User: The target is a YopX protein domain-containing protein from unclassified Mesotoga: MPREKFGGRLIYWKTGPHSHTRNVPVVLFYESWDHVIGGHDEMYGREYEIMDVIDNPDKKAESWNPNANVYIKVNRTENLVISVVVDFEHEDFGYVKTAYGDDYYENDD

The starting nanobody, with both chains numbered sequentially, is: DVQLQESGGGLVQAGGSLRLSCAASGSISSFHSMGWWRQAPGKEREFVARIYGRSLTELADSVKGRFTISIDSAENTLALQMNRLKPEDTAVYYCFAKGDSDYWGQGTQVTVSS

In silico complex, binder last:
Amino acid sequence: MPREKFGGRLIYWKTGPHSHTRNVPVVLFYESWDHVIGGHDEMYGREYEIMDVIDNPDKKAESWNPNANVYIKVNRTENLVISVVVDFEHEDFGYVKTAYGDDYYENDD
Amino acid sequence: DVQLQESGGGLVQAGGSLRLSCAASGSISSFHSMGWWRQAPGKEREFVARIYGRSLTELADSVKGRFTISIDSAENTLALQMNRLKPEDTAVYYCFAKGDSDYWGQGTQVTVSS
Repeated sequence: MPREKFGGRLIYWKTGPHSHTRNVPVVLFYESWDHVIGGHDEMYGREYEIMDVIDNPDKKAESWNPNANVYIKVNRTENLVISVVVDFEHEDFGYVKTAYGDDYYENDD
Repeated sequence: DVQLQESGGGLVQAGGSLRLSCAASGSISSFHSMGWWRQAPGKEREFVARIYGRSLTELADSVKGRFTISIDSAENTLALQMNRLKPEDTAVYYCFAKGDSDYWGQGTQVTVSS
């Protein structure tokens, strides 16, 4: 059985659609996943968490690039802020461009 | 090759203000976020402020109500307005941009005297 593809590229994960994802599904291609873990080793083993950030973000930001949104969620257990960049250049779907984690700083008040 | 250059640091008395600027050599549209981090002697680098795209901002609790982060996309600059400065704000302040890679400036010293 052939694996699911889009535009000749293998899909690792697919989620959505949601209104906050411009009413289209979001795809994580295998090539994009390899790029993420190669450049952002803190994301190793977090592919499900990346897709959860897209499905259930704490915040959404419109990028300076109009084709992209950034989805943001705090993992308070690990003190990590996870950001996922989704590009919506294609009208039928968004694709994960990159993802990364930063240290989360506790906010009082 | 992206370069970030901070300016506006210096010595200021407690209660005073400074405005830091960070000029980027490339277009800001190539980034996903920009921000400011700081490091005091003997301490780890800590988050100060971050802006995602056109309007979403985050500030550390220790600076909320005192610092404001903004971006001028026409001038390709990131700014940090620092008001009511305290001696504990003394640090080297680093401009940071997240894009295809992480980009850091060289830092600018802010010293707040009592």

Expert: All structures and outcomes here come from computation rather than measurement.

User: With Ile28 to Thr and Phe31 to Tyr, is the binder predicted to become less sticky?

Expert: Yes, it is predicted to be less sticky. In the parent, CDR1's Ile28 rests against the target's loop residue Trp64, which Phe31 grazes. Added polarity may suit that ring poorly, but the candidate cannot be placed reliably.

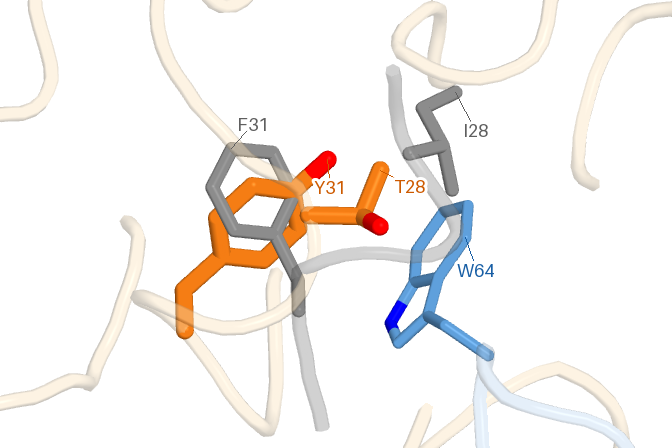
Ile28 to Thr and Phe31 to Tyr near target Trp64, with old side chains gray, new ones orange and the target blue. In every panel, a dashed line is a polar contact in that particular model; a bond that most other predictions lack is treated as absent in the text.

User: Would Phe31 to Leu with Arg50 to Tyr be expected to raise or lower binding?

Expert: They are predicted to lower it. CDR2's Arg50 forms a salt bridge with target Asp102, which neutral tyrosine cannot replace. That is a plausible cause, though the new pose is uncertain.

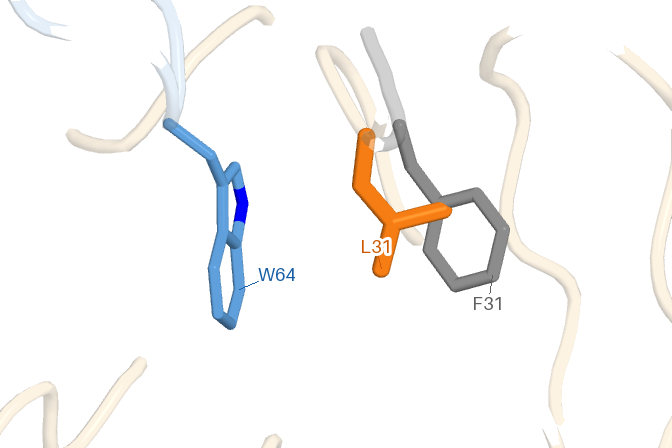
Phe31 to Leu near target Trp64.

User: Would Ser29 to Ile with Leu56 to Lys hurt predicted binding?

Expert: Yes, they're predicted to hurt. CDR1's Ser29 lies against target Trp64, and CDR2's Leu56 against target Lys59 and Ala61. A lysine beside Lys59 could be repelled, but no dependable pose supports this.

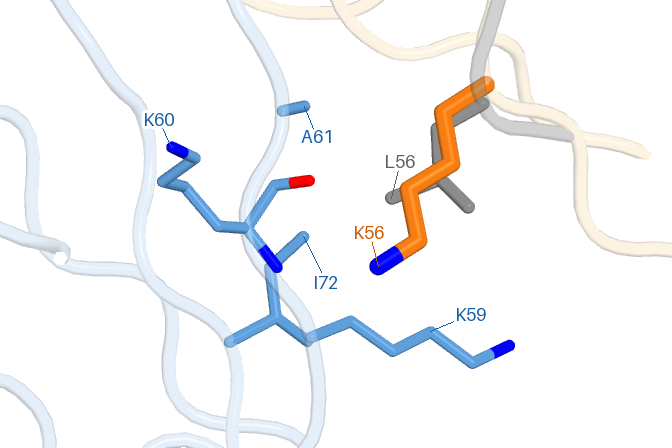
Leu56 to Lys, overlaid on the parent's pose, near target Lys59 and Ala61.

User: Are Ile28 to Leu and Ser33 to Asn predicted to leave the target more firmly bound?

Expert: No, about as firmly in the predictions. Leu28 preserves the hydrophobic contact with target Trp64. CDR1's Asn33 hydrogen-bonds to target Tyr100, which serine only brushed, yet the pair brings no net benefit.

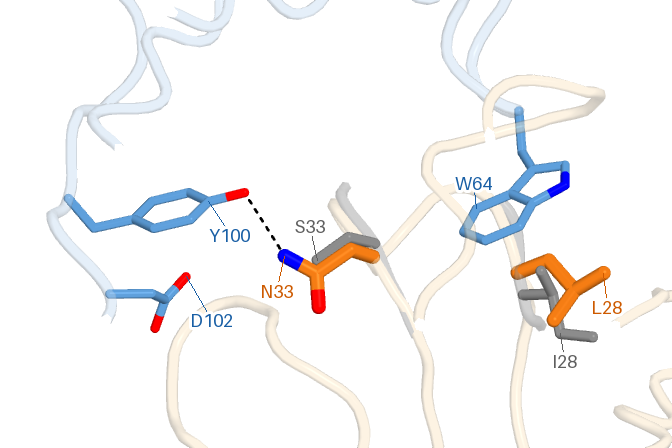
Ile28 to Leu and Ser33 to Asn near target Trp64 and Tyr100.

User: What is the expected effect of Gly53 to Leu with Leu59 to Phe?

Expert: They are expected to diminish binding. In CDR2, Gly53's backbone hydrogen-bonds to target Trp64, while Leu59 skims target Asn107. A side chain at 53 might crowd that close approach, although the candidate's placement is unreliable.

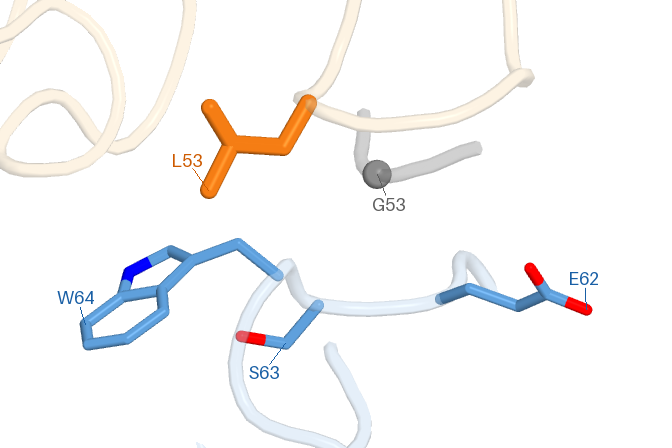
Gly53 to Leu near target Glu62, Ser63 and Trp64.

User: With Phe31 to Leu and Arg54 to Lys, is the binder modelled as less sticky?

Expert: No, it is modelled as about equally sticky. CDR2's Lys54 keeps the backbone-to-backbone hydrogen bond with target Glu62, but loses arginine's salt bridge there and its contacts with Ser63 and Trp64. The backbone bond may be what matters most. Leu31 stays peripheral, and its tolerance here points toward Tyr50 as the earlier problem.

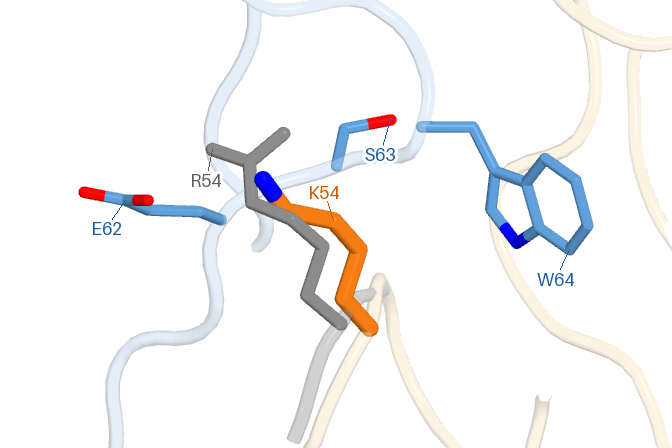
Arg54 to Lys near target Glu62, Ser63 and Trp64.

User: Would Ser33 to Ile with Lys98 to Val be expected to raise or lower binding?

Expert: Neither, according to the predictions. CDR3's Lys98 lies against target Tyr100, which Ser33 brushes. Hydrophobic replacements could suit that ring, but the pose is too doubtful to tell. The starting design remains the parent.

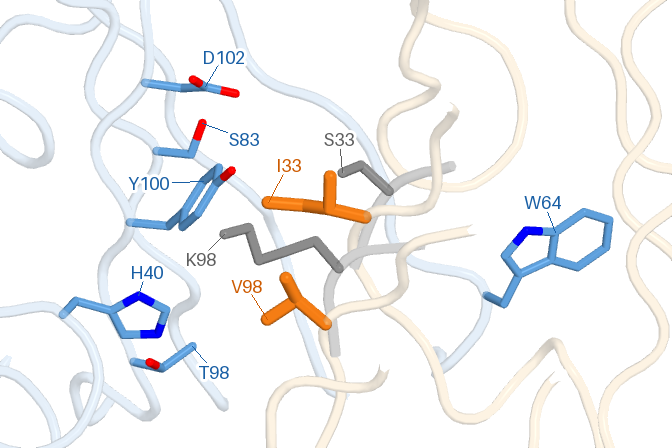
Ser33 to Ile and Lys98 to Val near target Tyr100 and Asp102.

User: Would Ser33 to Thr with Ser101 to Arg hurt?

Expert: No, they are predicted to help greatly, and this candidate becomes the parent. Thr33 nestles against target Tyr100, hydrogen-bonding through both backbone and side chain, so a hydroxyl plus a methyl seems to fit well. CDR3's Arg101 reaches Gly39 in a target helix, where serine had no lasting contact. The binder's His32 also gains target Ser63 and Val70, while Ile28 and Gly53 loosen from Trp64. Neither replacement can be credited alone.

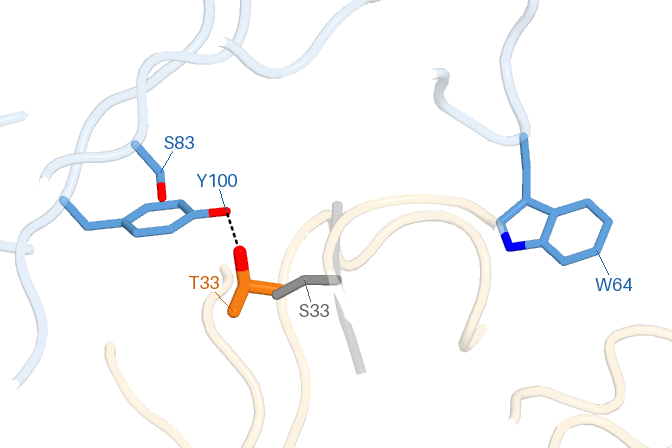
Ser33 to Thr near target Trp64, Ser83 and Tyr100.

User: Are Ser29 to Gly and Lys98 to Pro expected to leave the target more firmly bound?

Expert: No, less firmly, as modelled. Gly29 all but loses target Trp64. Pro98 still meets target Tyr100, but gives up lysine's contact with Asp102 and hydrogen bond to the Gly101 backbone. Both replacements may simply lack the reach.

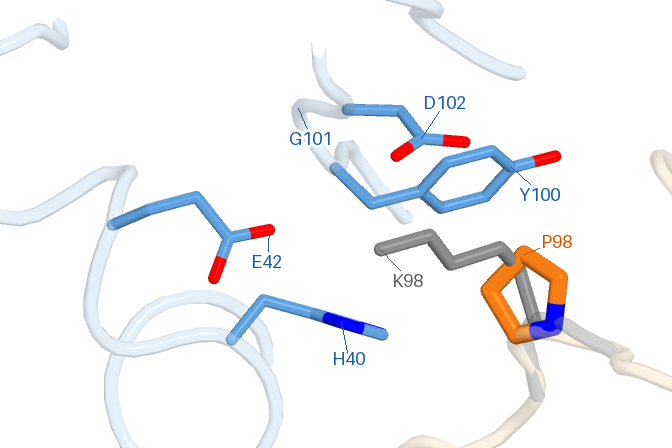
Lys98 to Pro near target Tyr100, Gly101 and Asp102.

User: What is the expected effect of Thr33 to His with Glu58 to Lys?

Expert: They are expected to diminish binding sharply. His33 still contacts target Tyr100 but loses the backbone hydrogen bond. CDR2's residue 58 trades a glancing contact with target Lys59 for others around Asn107. The pose shifts, and the binder's His32 leaves Ser63 and Val70, perhaps because the bulkier ring at 33 displaces CDR1.

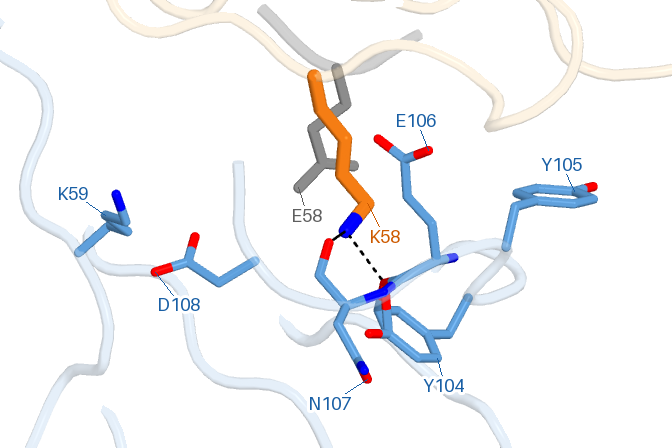
Glu58 to Lys near target Lys59, Asn107 and Asp108.

User: With Gly53 to Leu and Leu59 to Tyr, is the binder predicted to be less sticky?

Expert: Yes, far less in the predictions. Leu53 presses against target Trp64, where glycine only came close, but the binder's His32 loses Ser63 and Val70. Tyr59, like leucine, just skims target Asn107. Both Leu53 candidates fare worse, suggesting crowding, though each also has an aromatic residue at 59.

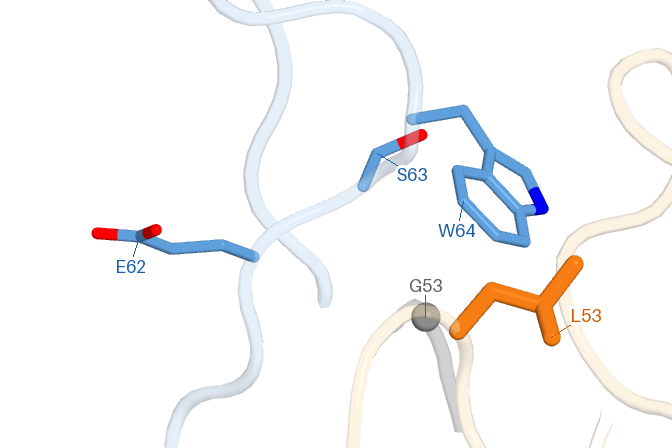
Gly53 to Leu near target Glu62, Ser63 and Trp64.

User: Would Lys98 to Arg with Arg101 to Gly be expected to raise or lower binding?

Expert: They are predicted to lower it greatly. Arg98 gains a salt bridge with target Asp102 but drops the bond to Gly101, and the binder's new Gly101 cannot reach target Gly39. The binder's Thr33 also loses its backbone bond, and His32 its hold on Ser63 and Val70. The salt bridge apparently cannot offset all this.

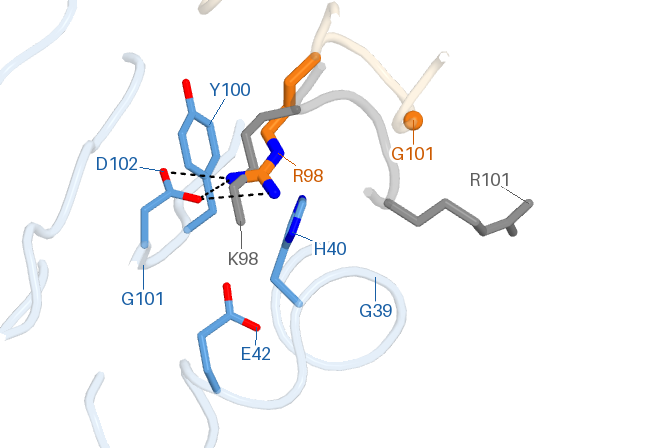
Lys98 to Arg and Arg101 to Gly near target Gly39, Gly101 and Asp102.

User: Would His32 to Phe with Thr33 to Gly hurt?

Expert: Yes, they're predicted to hurt badly. CDR1's Phe32 keeps target Val85 but exchanges Ser63 and Val70 for Lys97, Thr98 and a backbone bond to Tyr100. Gly33 hardly meets Tyr100, so losing threonine's bonds and snug fit is a plausible cause.

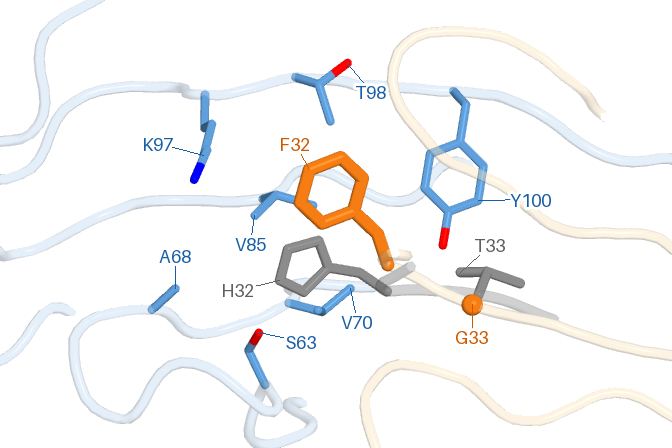
His32 to Phe and Thr33 to Gly near target Val70, Val85 and Tyr100.

User: Are Glu58 to Lys and Asp102 to Ile predicted to leave the target more firmly bound?

Expert: No, much less firmly, as computed. Lys58 leaves target Lys59, bonding to the Asn107 backbone and touching Asp108, while CDR3's residue 102 stays marginal near target His40. Meanwhile the binder's Arg50 loses its salt bridge to target Asp102 and its bond to the Asp103 backbone. Both Lys58 candidates disturb Arg50, possibly through the added positive charge.

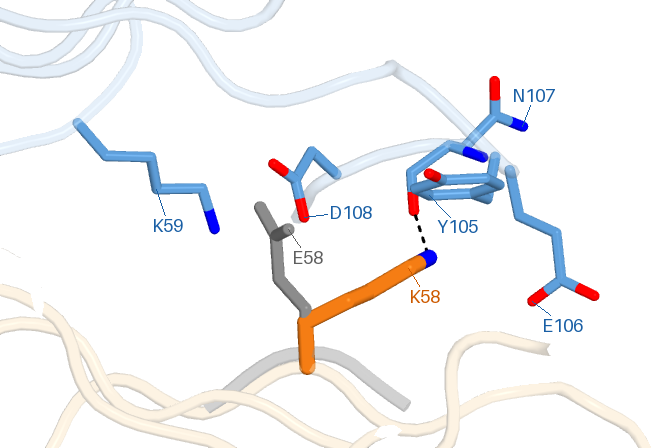
Glu58 to Lys near target Lys59, Asn107 and Asp108.

User: What is the expected effect of Ser29 to Arg with His32 to Tyr?

Expert: They are expected to enhance binding, making this the new parent. Arg29 keeps the contact with target Trp64, offering a longer side chain to lie along the ring. Tyr32 gives up histidine's hydrogen bond but covers target Ser63, Val70 and Val85, a largely hydrophobic patch that may suit a larger ring. The binder's Asp100 gains a backbone bond to target His40. The credit belongs to the pair.

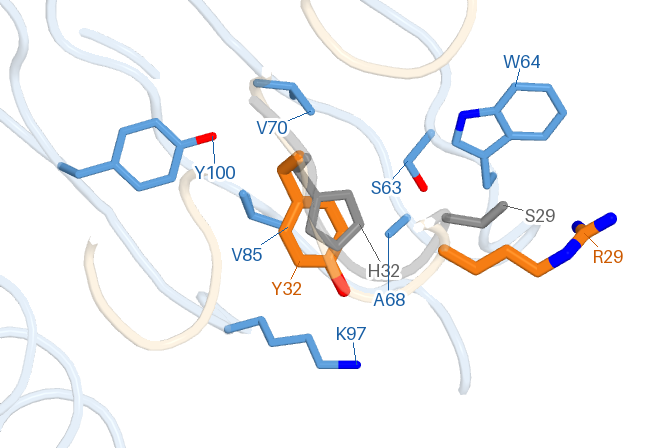
Ser29 to Arg and His32 to Tyr near target Trp64, Val70 and Val85.

User: With Gly99 to Pro and Asp100 to Glu, is the binder expected to be less sticky?

Expert: Yes, it is predicted to be far less sticky. Both CDR3 residues bond to target His40 through their backbones. Glu100 keeps its bond, but Pro99 does not, and the binder's Thr33 loses its backbone bond to Tyr100. Proline's rigidity and missing amide hydrogen could explain this.

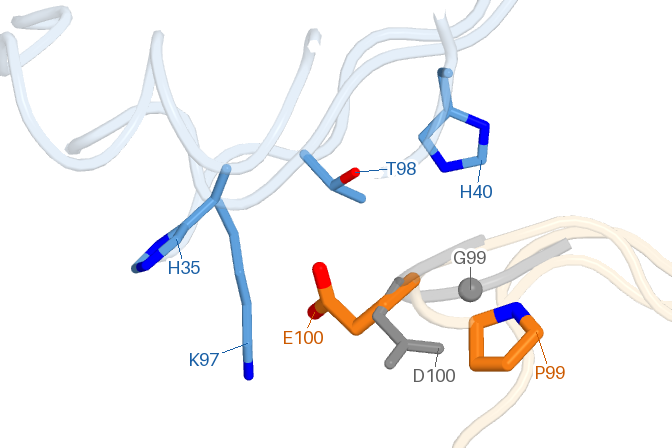
Gly99 to Pro and Asp100 to Glu near target His40 and Thr98.

User: Would Tyr32 to Arg with Arg54 to Tyr be expected to raise or lower binding?

Expert: The predictions have them lowering it greatly. Arg32 would put a charge where tyrosine covers the target's valines, and Tyr54 might disturb arginine's backbone pairing with target Glu62 and its fit along Ser63 and Trp64. Without a trustworthy pose, both ideas are tentative.

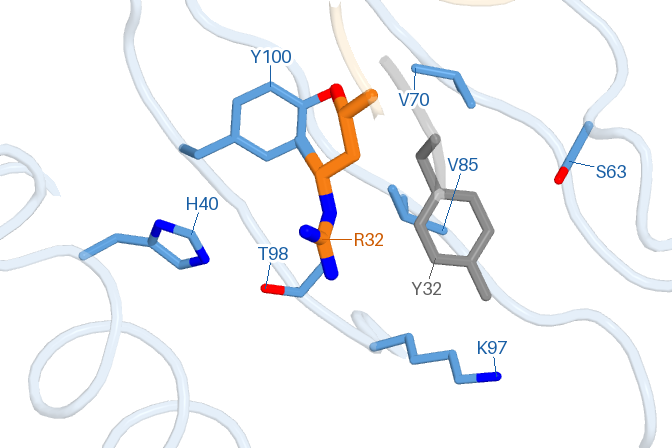
Tyr32 to Arg near target Ser63, Val70 and Val85.

User: Would Phe31 to Leu with Phe96 to Gly hurt?

Expert: No, they are predicted to help, and both are kept. Leu31 grazes target Trp64, where phenylalanine had no stable contact, while CDR3's Gly96 gives up a faint contact with target Asp102. The binder's Ile28 regains Trp64, and its Trp37 leaves Asp103. These small shifts do not clearly explain the gain.

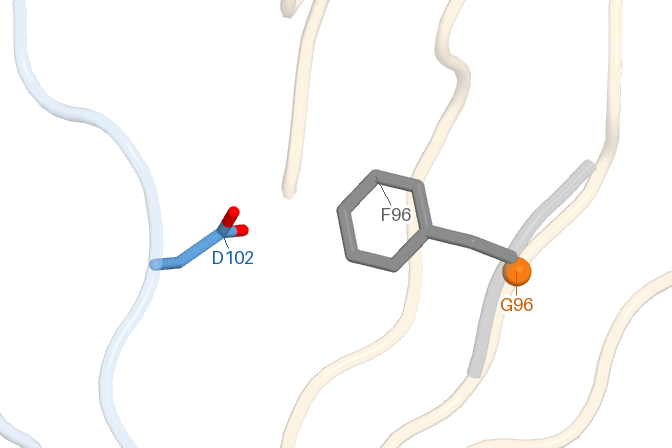
Phe96 to Gly near target Asp102.

User: Which design is best overall?

Expert: That last candidate, carrying Arg29, Leu31, Tyr32, Thr33, Gly96 and Arg101. Its interface is modelled with confidence, and it is predicted to bind far better than the start: DVQLQESGGGLVQAGGSLRLSCAASGSIRSLYTMGWWRQAPGKEREFVARIYGRSLTELADSVKGRFTISIDSAENTLALQMNRLKPEDTAVYYCGAKGDRDYWGQGTQVTVSS

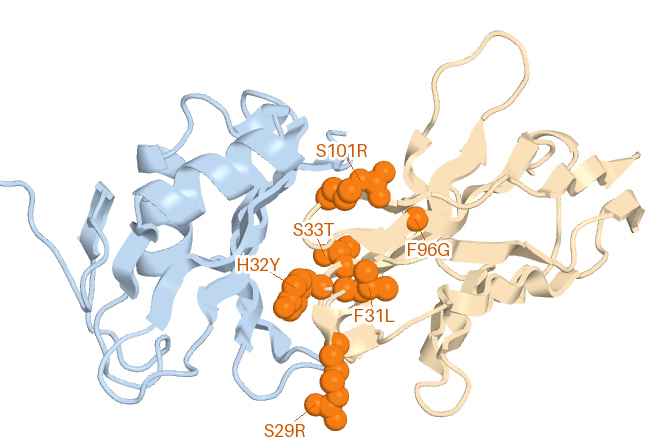
The final complex, with the target pale blue, the binder pale orange and side chains that differ from the start as orange spheres.

User: What does this target want from a binder?

Expert: The predictions favor surrounding target Trp64 with a hydrophobic residue at binder position 28, arginine at 29 and framework Ile71 and Ser73. They favor tyrosine at 32 over the target's valines, and small, hydrogen-bonding threonine at 33 against its Tyr100.

In CDR2, they favor Arg50 paired with target Asp102, arginine or lysine at 54 with its backbone bonded to Glu62, and nonpolar contact from Tyr52 and Leu56 with Ile72 and Ala61. In CDR3, they favor Lys98 along target Tyr100 to Asp102, flexible Gly99 bonded to His40, and Arg101 reaching Gly39.

They disfavor bulk at 53, lysine at 56 or 58, proline at 98 or 99, arginine at 32, histidine or glycine at 33, and losing Arg50 or Arg101. Replacements always come in pairs here, so each preference is an inference.